# Designing a minibinder against 8-oxo-dGTP diphosphatase

The binder covers a patch of 8-oxo-dGTP diphosphatase made of short stretches of strand and their adjoining loops, where prolines and glycines lie among charged and polar side chains. It is a 72-residue minibinder that meets this surface with two helices.

Target sequence: MSTPEFVLALREKIGHAPLWLSGVTGVVVRDADASDPEILLVRRADNGAWTPVTGIIDPGEHPADAMVREVAEETGIEATPVRLARVGVTRPGVYPNGDQVQFIDLTFRLAWRSGEPHPADGENTDARWCPVSELPALDDDMQARVDAALADDERTAFFTGGELVR

Starting binder: HREPRSVEEVEAHIAYVQDKMQVMRETIDEIDEKGSDAEWDRELREYAVEQLAIASNNLKELYVELEEAKAQ

The two are predicted to dock like this:
């Protein structure tokens, strides 16, 4: 389920015009106490890139619930939210179909509870545990989200004056 | 680096990247024709330029992967 119904309904009325959406990024951690913990990554079907699980928050949905839902839907993993690690705003973007977007991004750290990762819907071609020491390349913004979720400091990071603070 | 994919899978990925590049070029052109100084337009243009650079590099890697897949 890649595009929520409410987004499709809006697109029918506004075309490609900018939409301001609320998104979640989930960094699911396994073996957190090990010397080299692992995080859950998915490989996107559309572009072949590795990324944490992301998704759009549906109307009326609490962000942590959206994050748990997206992880389960995309990978089959059950995970529990541990903390809100980072709040930020993405740069403006445009999808290949021309739709313009910008997100409030809420990045959560989650703890793995059960399941083995697999591409559970059509959005991804792979899902796996990746040791933190052996992560594939992520774009800079996505790497920053992962870094915030892995940081020892449990306070939520946020931006003021263009600077990420806690 | 990657496990081998079928020729069909790699070709589909190439087509996706080419479609993305076309949309990024069109976005840049539309902003430039508009002549806007709005912050949204400046940032969107910058995003599109960066995405073109990333996509160009991705295509180089994908063409190598395609030749490897064809050699099987």
């Amino acid at each position: 389920m890649s595009t929520p119904e409410f987004v499709l309904a809006l697109r029918e009325k506004i075309g490609h015009a900018p939409l301001w959406l609320s998104g979640v990024t989930g960094v699911v951690v396994r073996d957190a106490d090990a010397s080299d913990p692992e995080i859950l990554l998915v490989r996107r079907a559309d572009n072949g890139a590795w990324t944490p699980v992301t998704g759009i928050i549906d109307p009326g949905e609490h962000p942590a619930d959206a994050m748990v839902r997206e992880v389960a839907e995309e990978t089959g993993i059950e995970a529990t939210p541990v903390r809100l690690a980072r709040v930020g705003v993405t740069r403006p973007g445009v999808y290949p179909n021309g739709d313009q977007v910008q997100f409030i991004d809420l990045t959560f750290r989650l703890a793995w509870r059960s399941g083995e990762p697999h591409p559970a819907d059509g959005e991804n071609t792979d899902a796996r545990w990746c040791p933190v020491s052996e992560l594939p390349a992520l774009d800079d913004d996505m790497q920053a989200r992962v870094d915030a979720a892995l940081a020892d400091d449990e306070r939520t990071a946020f931006f003021t004056g263009g600077e990420l603070v806690r | 680096h990657r496990e081998p994919r079928s020729v069909e899978e790699v070709e589909a990925h190439i087509a996706y990247v080419q479609d993305k590049m076309q949309v990024m070029r069109e976005t840049i052109d539309e902003i430039d024709e508009k002549g806007s100084d709005a912050e949204w337009d400046r940032e969107l243009r910058e995003y599109a330029v960066e995405q073109l650079a990333i996509a160009s590099n991705n295509l180089k890697e994908l063409y190598v992967e395609l030749e490897e897949a064809k050699a099987q």

All structures and effects on binding here are a model's predictions, presumably reasonable guesses, and none has been measured. Each round mutates the best design so far, the parent, and is compared with it.

## Round 1: L44P

L44P, in helix 2, is predicted to be severely damaging. The binder's L44 lies against target P92, G93, V94 and Q100, and with proline there the model cannot place the binder reliably. Proline lacks the amide hydrogen a helix needs, so it probably distorts the helix as well as removing leucine's packing.

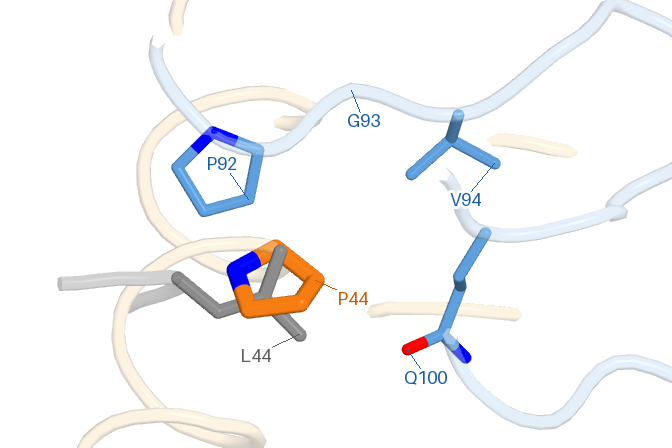
L44P beside target P92, G93, V94 and Q100, with the old side chain gray, the new one orange and target residues blue. The close-ups each come from a single predicted structure, whose polar contacts are dashed; the text goes by what most predictions agree on, which may be fewer bonds.

## Round 2: M24W

The prediction treats M24W, in helix 1, as harmless. Methionine rests on target V94, whereas tryptophan hydrogen-bonds to that residue's backbone and reaches target D46. The binder shifts: its Y16 moves from target P96 to A45, and its Q51 and I54 meet target N47. The rearrangement brings no net gain, so the parent stays.

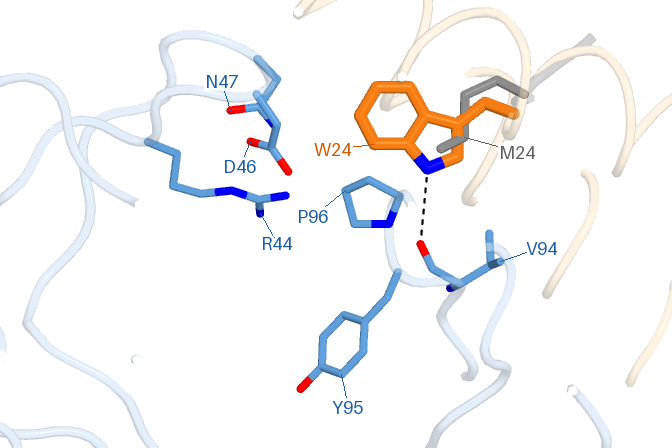
M24W near target D46 and V94, with the old binder superposed on the new pose.

## Round 3: R2H

R2H, in the N-terminal loop, comes out level in the prediction and is not kept. It removes a positive charge near target R43, and the histidine settles against target P119. That repulsion apparently costs little.

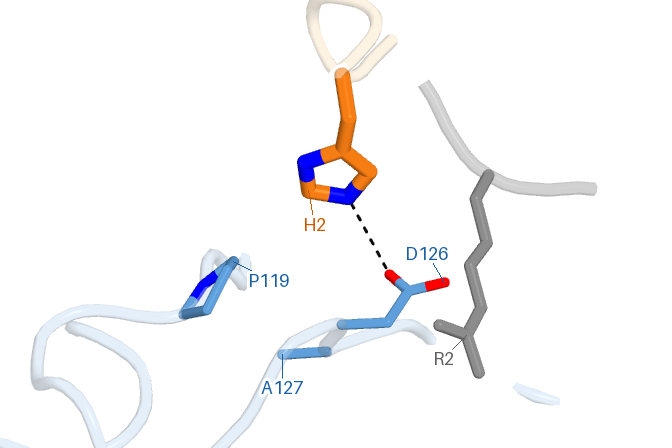
R2H with target P119, D126 and A127, the old binder overlaid on the new pose.

## Round 4: I54M

With I54M, in helix 2, the modelled interaction gets stronger. Isoleucine has no consistent contact here, while the longer, flexible methionine just grazes target N47 and A49. More happens elsewhere: binder Q51 hydrogen-bonds to target N47, binder N58 to the backbone of target A45, and binder Y16 trades target P96 for A45.

The benefit may come from better seating on this loop, although round 2 shows similar Q51 and Y16 changes without a gain. This variant becomes the parent.

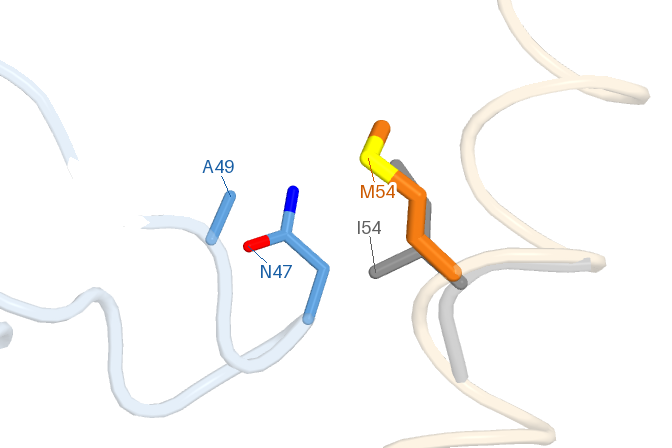
I54M beside target N47 and A49, with the old binder superposed on the new pose.

## Round 5: V23T

V23T, in helix 1, is predicted to be tolerated. Threonine keeps valine's contact with target P96 and adds a hydrogen bond to its backbone. The bond may only repay the cost of taking a hydroxyl out of water, and the parent is unchanged.

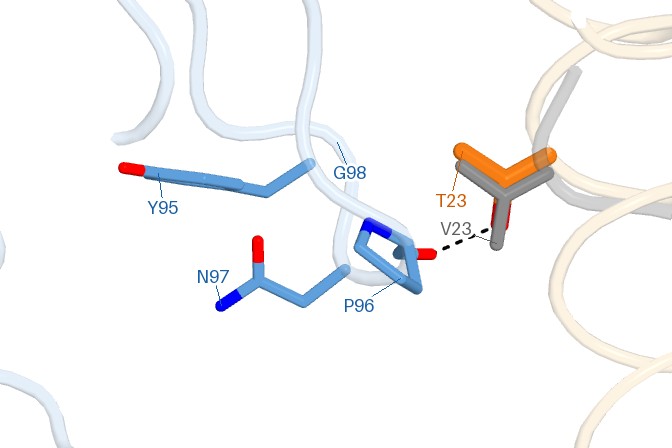
V23T against target Y95, P96, N97 and G98.

## Round 6: K20R, V23P, M24L and L44Y

Together, K20R, V23P, M24L and L44Y come out behind in the prediction. All four binder positions keep their partners, with P23 also reaching target N97 and Y44 reaching target P18. Binder N58 gains a hydrogen bond to the backbone of target D46, but binder W40 loses its bond to target Q100. A proline in helix 1 and crowding by the tyrosine are plausible causes, though neither is isolated.

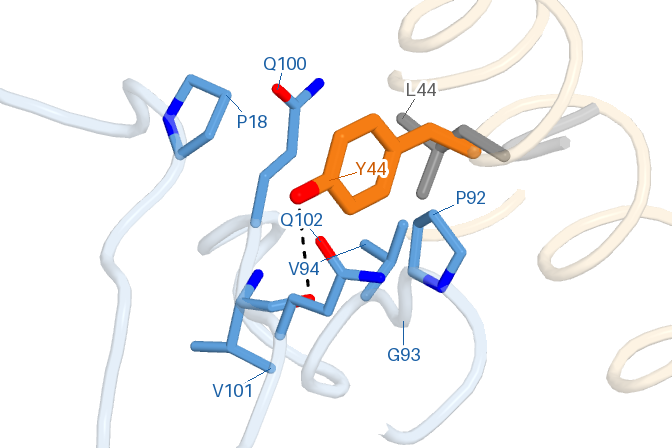
L44Y among target P18, P92, G93, V94 and Q100.

## Round 7: N58F

N58F, in helix 2, is predicted to be advantageous. Asparagine hydrogen-bonds to the backbone of target A45 and touches target N47 and G48. Phenylalanine gives up the bond, keeps both contacts and extends to target R43. A flat ring suits the exposed backbone of a glycine and the long arm of an arginine, which likely outweighs the lost bond. F58 is carried forward.

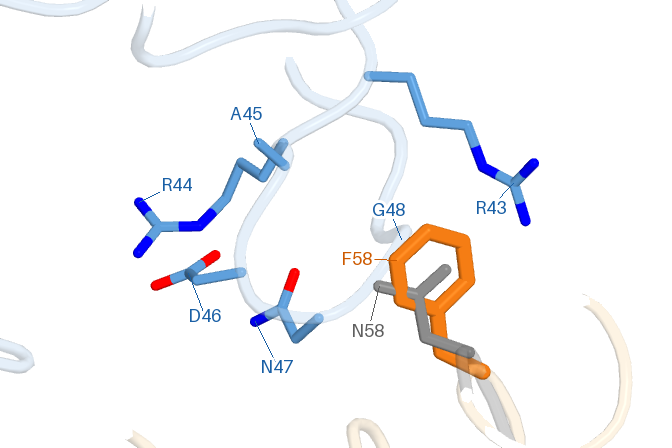
N58F over target R43, A45, N47 and G48.

## Round 8: R2L, V17Y, V23T and E50K

The modelled interaction gets much weaker with R2L, V17Y, V23T and E50K. Binder E50 forms a salt bridge with target R91, which lysine cannot do. In helix 1, V17 only brushes target A45 and D46, whereas the bulkier tyrosine presses on target N47 and bonds to its backbone. The pose shifts, and binder K20 loses its salt bridge to target D46.

Binder L2 remains peripheral and T23 behaves as in round 5. Suspicion therefore falls on the added bulk and the charge reversal, without separating them.

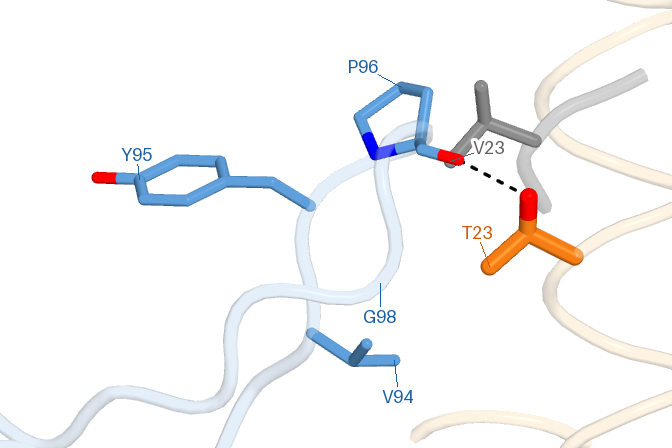
V23T beside target V94, Y95, P96 and G98.

## Round 9: V17E, K20R, E43A and E50N

V17E, K20R, E43A and E50N are predicted to be very harmful as a set, leaving no trustworthy pose. V17E puts an acid where valine sits close to target D46, and K20R alters that aspartate's salt-bridge partner. In helix 2, E43A shortens a side chain resting on target P92, and E50N removes the charge paired with target R91. Both sides of the interface are disturbed, so no single mutation can be blamed.

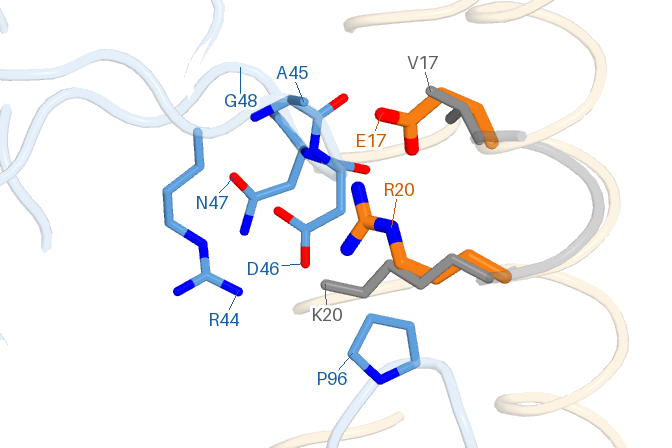
K20R and V17E near target R44, A45, D46 and P96, with the variant superposed on the parent's pose.

## Round 10: V23I

V23I makes no real difference to the prediction. Isoleucine sits on target P96 as valine does, and its extra carbon finds no new partner. Valine stays.

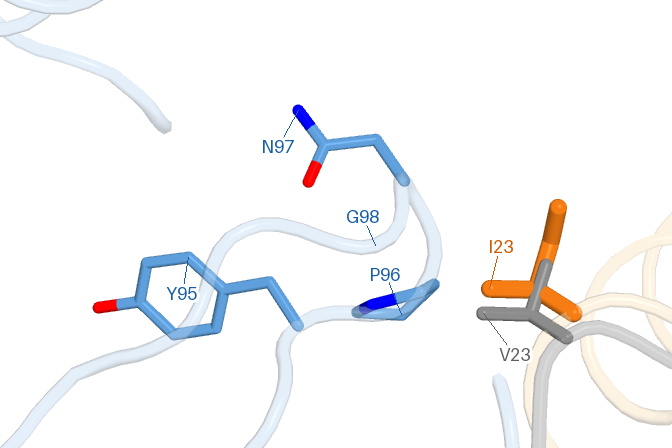
V23I against target Y95, P96, N97 and G98.

## Round 11: E43D

Shortening the acid with E43D is predicted to be harmless. Aspartate still reaches target P92, so glutamate's full length seems unnecessary. The mutation is not retained.

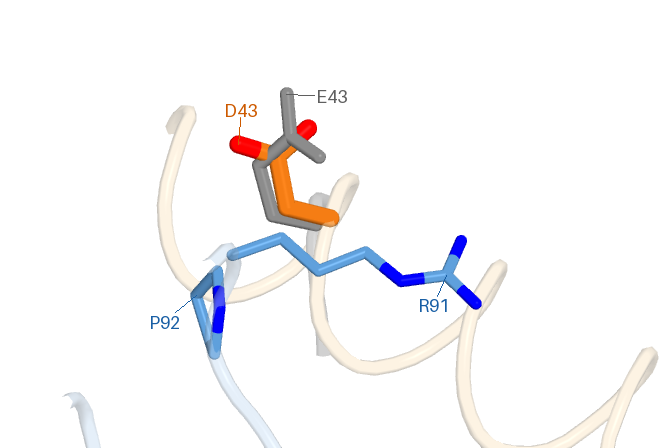
E43D beside target R91 and P92.

## Round 12: E50D

E50D comes out even with the parent in the prediction and is left behind. The salt bridge to target R91 fades to a glancing contact, while binder A55 gains packing on target N47 and binder K20 loses packing on target D46. The bridge itself looks dispensable, at least while the position stays acidic.

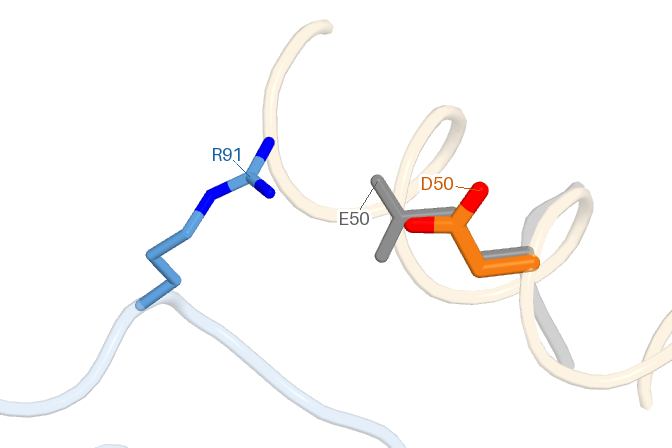
E50D next to target R91.

## Round 13: R2T

With R2T the modelled interaction is essentially unchanged, as is the parent. Arginine only skims target T125, and threonine makes no lasting contact. As in round 3, this loop position seems to contribute little.

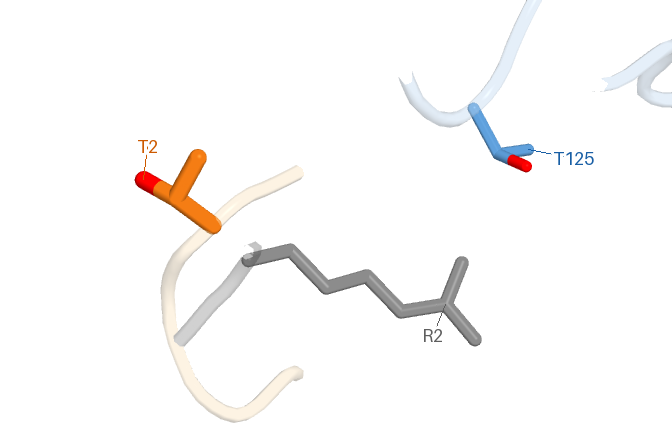
R2T near target T125.

## Round 14: E46Y

E46Y, in helix 2, is predicted to be tolerated, without earning a place. Glutamate hardly meets target R91, whereas tyrosine lies against it, but binder E50 loses its salt bridge to the same arginine. One way of engaging it seems to replace another.

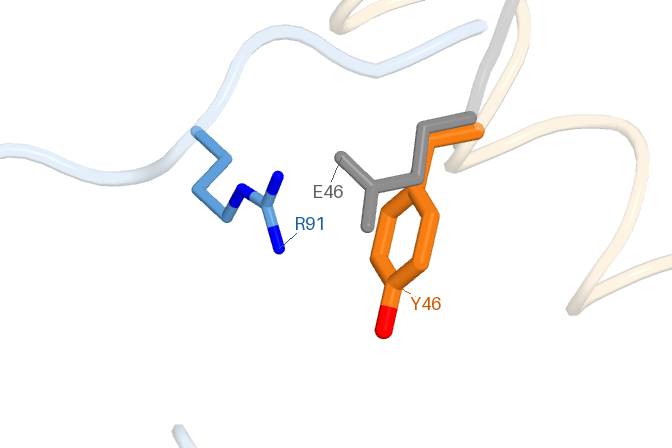
E46Y beside target R91.

## Round 15: H1Y

The prediction is indifferent to H1Y. The binder's terminal histidine brushes target R128, and tyrosine finds no stable partner, perhaps because the chain end is mobile. Histidine remains.

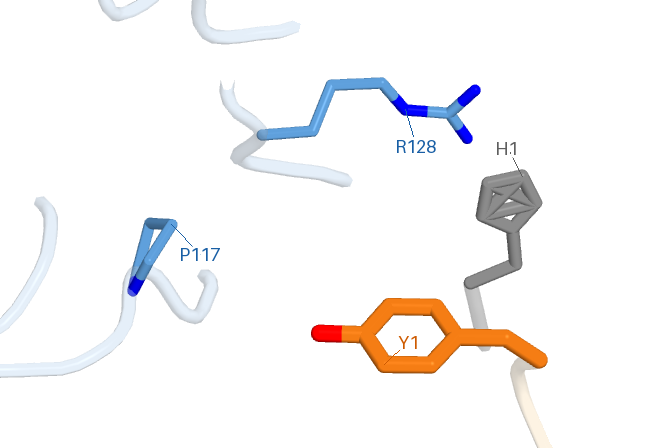
H1Y near target P117 and R128.

## Round 16: F58Y

F58Y is predicted to be harmless but no better, so phenylalanine stays. Tyrosine covers the same target residues, R43, N47 and G48. This suggests that the ring does the work and the hydroxyl adds little.

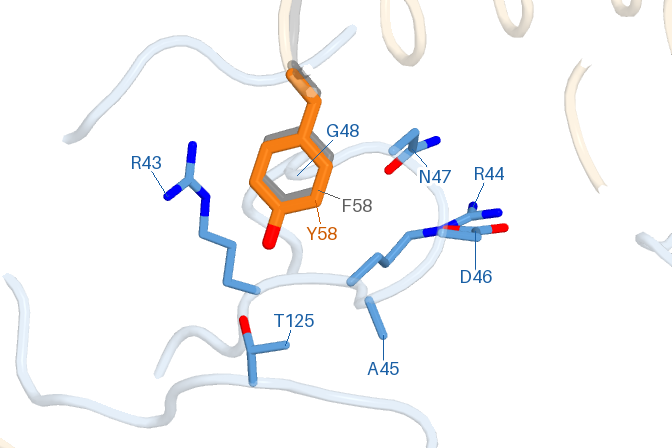
F58Y over target R43, N47 and G48.

## Round 17: H13S

H13S, in helix 1, makes the modelled interaction weaker. Histidine hydrogen-bonds to the backbone of target A45, and serine, probably too short to span the gap, loses touch with the target. Binder Y16 regains target P96, evidently without making up the loss.

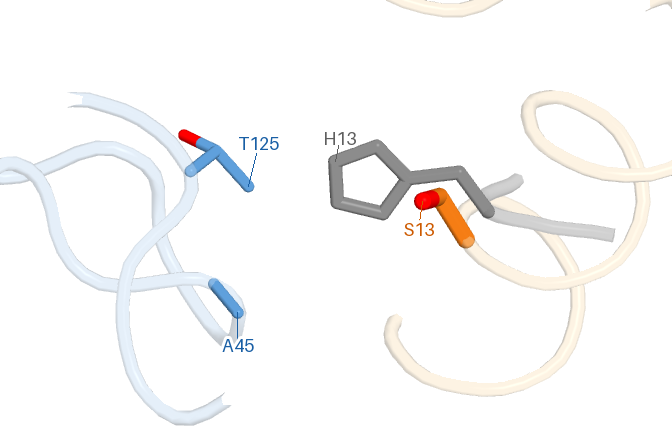
H13S near target A45 and T125.

## Round 18: Y47F

Y47F, in helix 2, finishes level in the prediction and is not adopted. Either ring lies on target G93 and V94, so the hydroxyl appears optional. Binder A55 picks up target N47, and binder K20 loses its salt bridge to target D46 at no net cost.

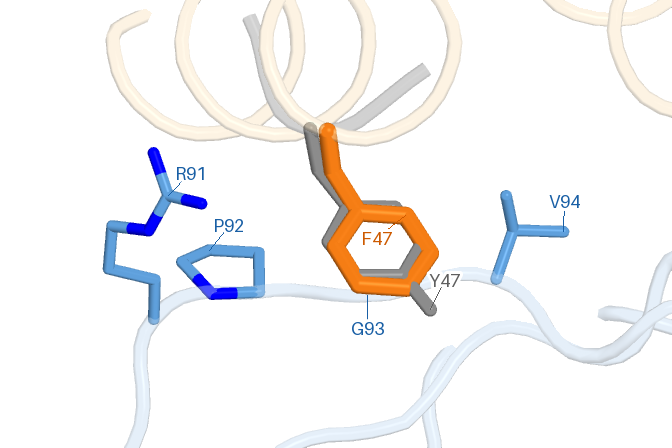
Y47F against target R91, P92, G93 and V94.

## Round 19: K20S, V23T, W40Y and A55S

Combined, K20S, V23T, W40Y and A55S come out ahead in the prediction. In helix 1, S20 keeps target P96 and gives up the salt bridge to target D46, but also removes a positive charge near target R44. Binder T23 again bonds to the backbone of target P96.

In helix 2, Y40 retains tryptophan's packing on target P18 and P92 and its hydrogen bond to Q100, losing only Q102. Where alanine just grazes the target, S55 hydrogen-bonds to the backbone of target D46. Added backbone bonding and reduced repulsion could explain the gain, but V23T alone is neutral in round 5 and the others are never tried singly. All four are kept.

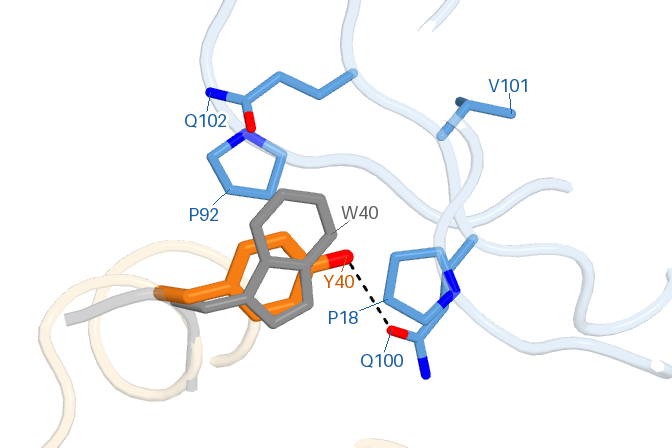
W40Y among target P18, P92, Q100 and Q102.

## The final design

The best design carries K20S, V23T, W40Y, I54M, A55S and N58F. It comes out far ahead of the start in the prediction, with a confidently modelled interface.

Final binder: HREPRSVEEVEAHIAYVQDSMQTMRETIDEIDEKGSDAEYDRELREYAVEQLAMSSNFLKELYVELEEAKAQ

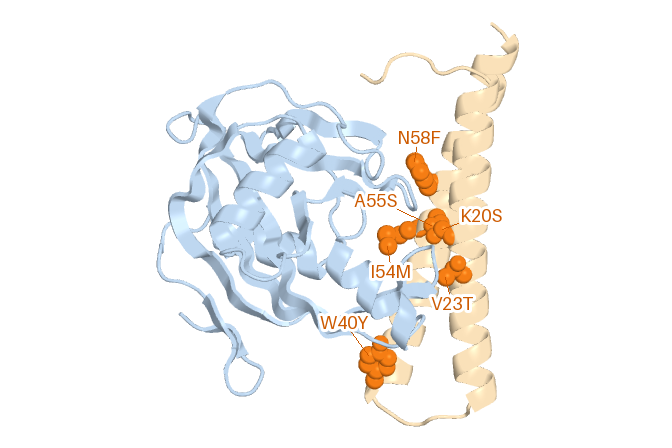
The final complex, with the target pale blue, the binder pale orange and side chains that differ from the start as orange spheres.

## What this target wants

The predictions favor a binder that covers two neighbouring stretches. On target P92 to P96, they favor leucine at binder position 44, a ring at 47, and an aromatic at 40 that can hydrogen-bond to target Q100. Binder M24 covers target V94, and valine, isoleucine or threonine at 23 all suit target P96.

On target R43 to G48, they favor an aromatic ring at binder position 58, methionine at 54, and histidine at 13 to reach the backbone of target A45. Binder Q51 and S55 add hydrogen bonds, and serines at 20 and 55 belong to a favored combination. Binder E50 and E61 pair with target R91 and R43, though the E50 bridge can be lost without predicted cost, and the binder's first two residues matter little.

The predictions argue against proline at binder position 44 and against shortening H13 to serine. More tentatively, since these appear only in combinations, they disfavor proline at 23, a bulky or acidic residue at 17, and removing or reversing the negative charge at 50.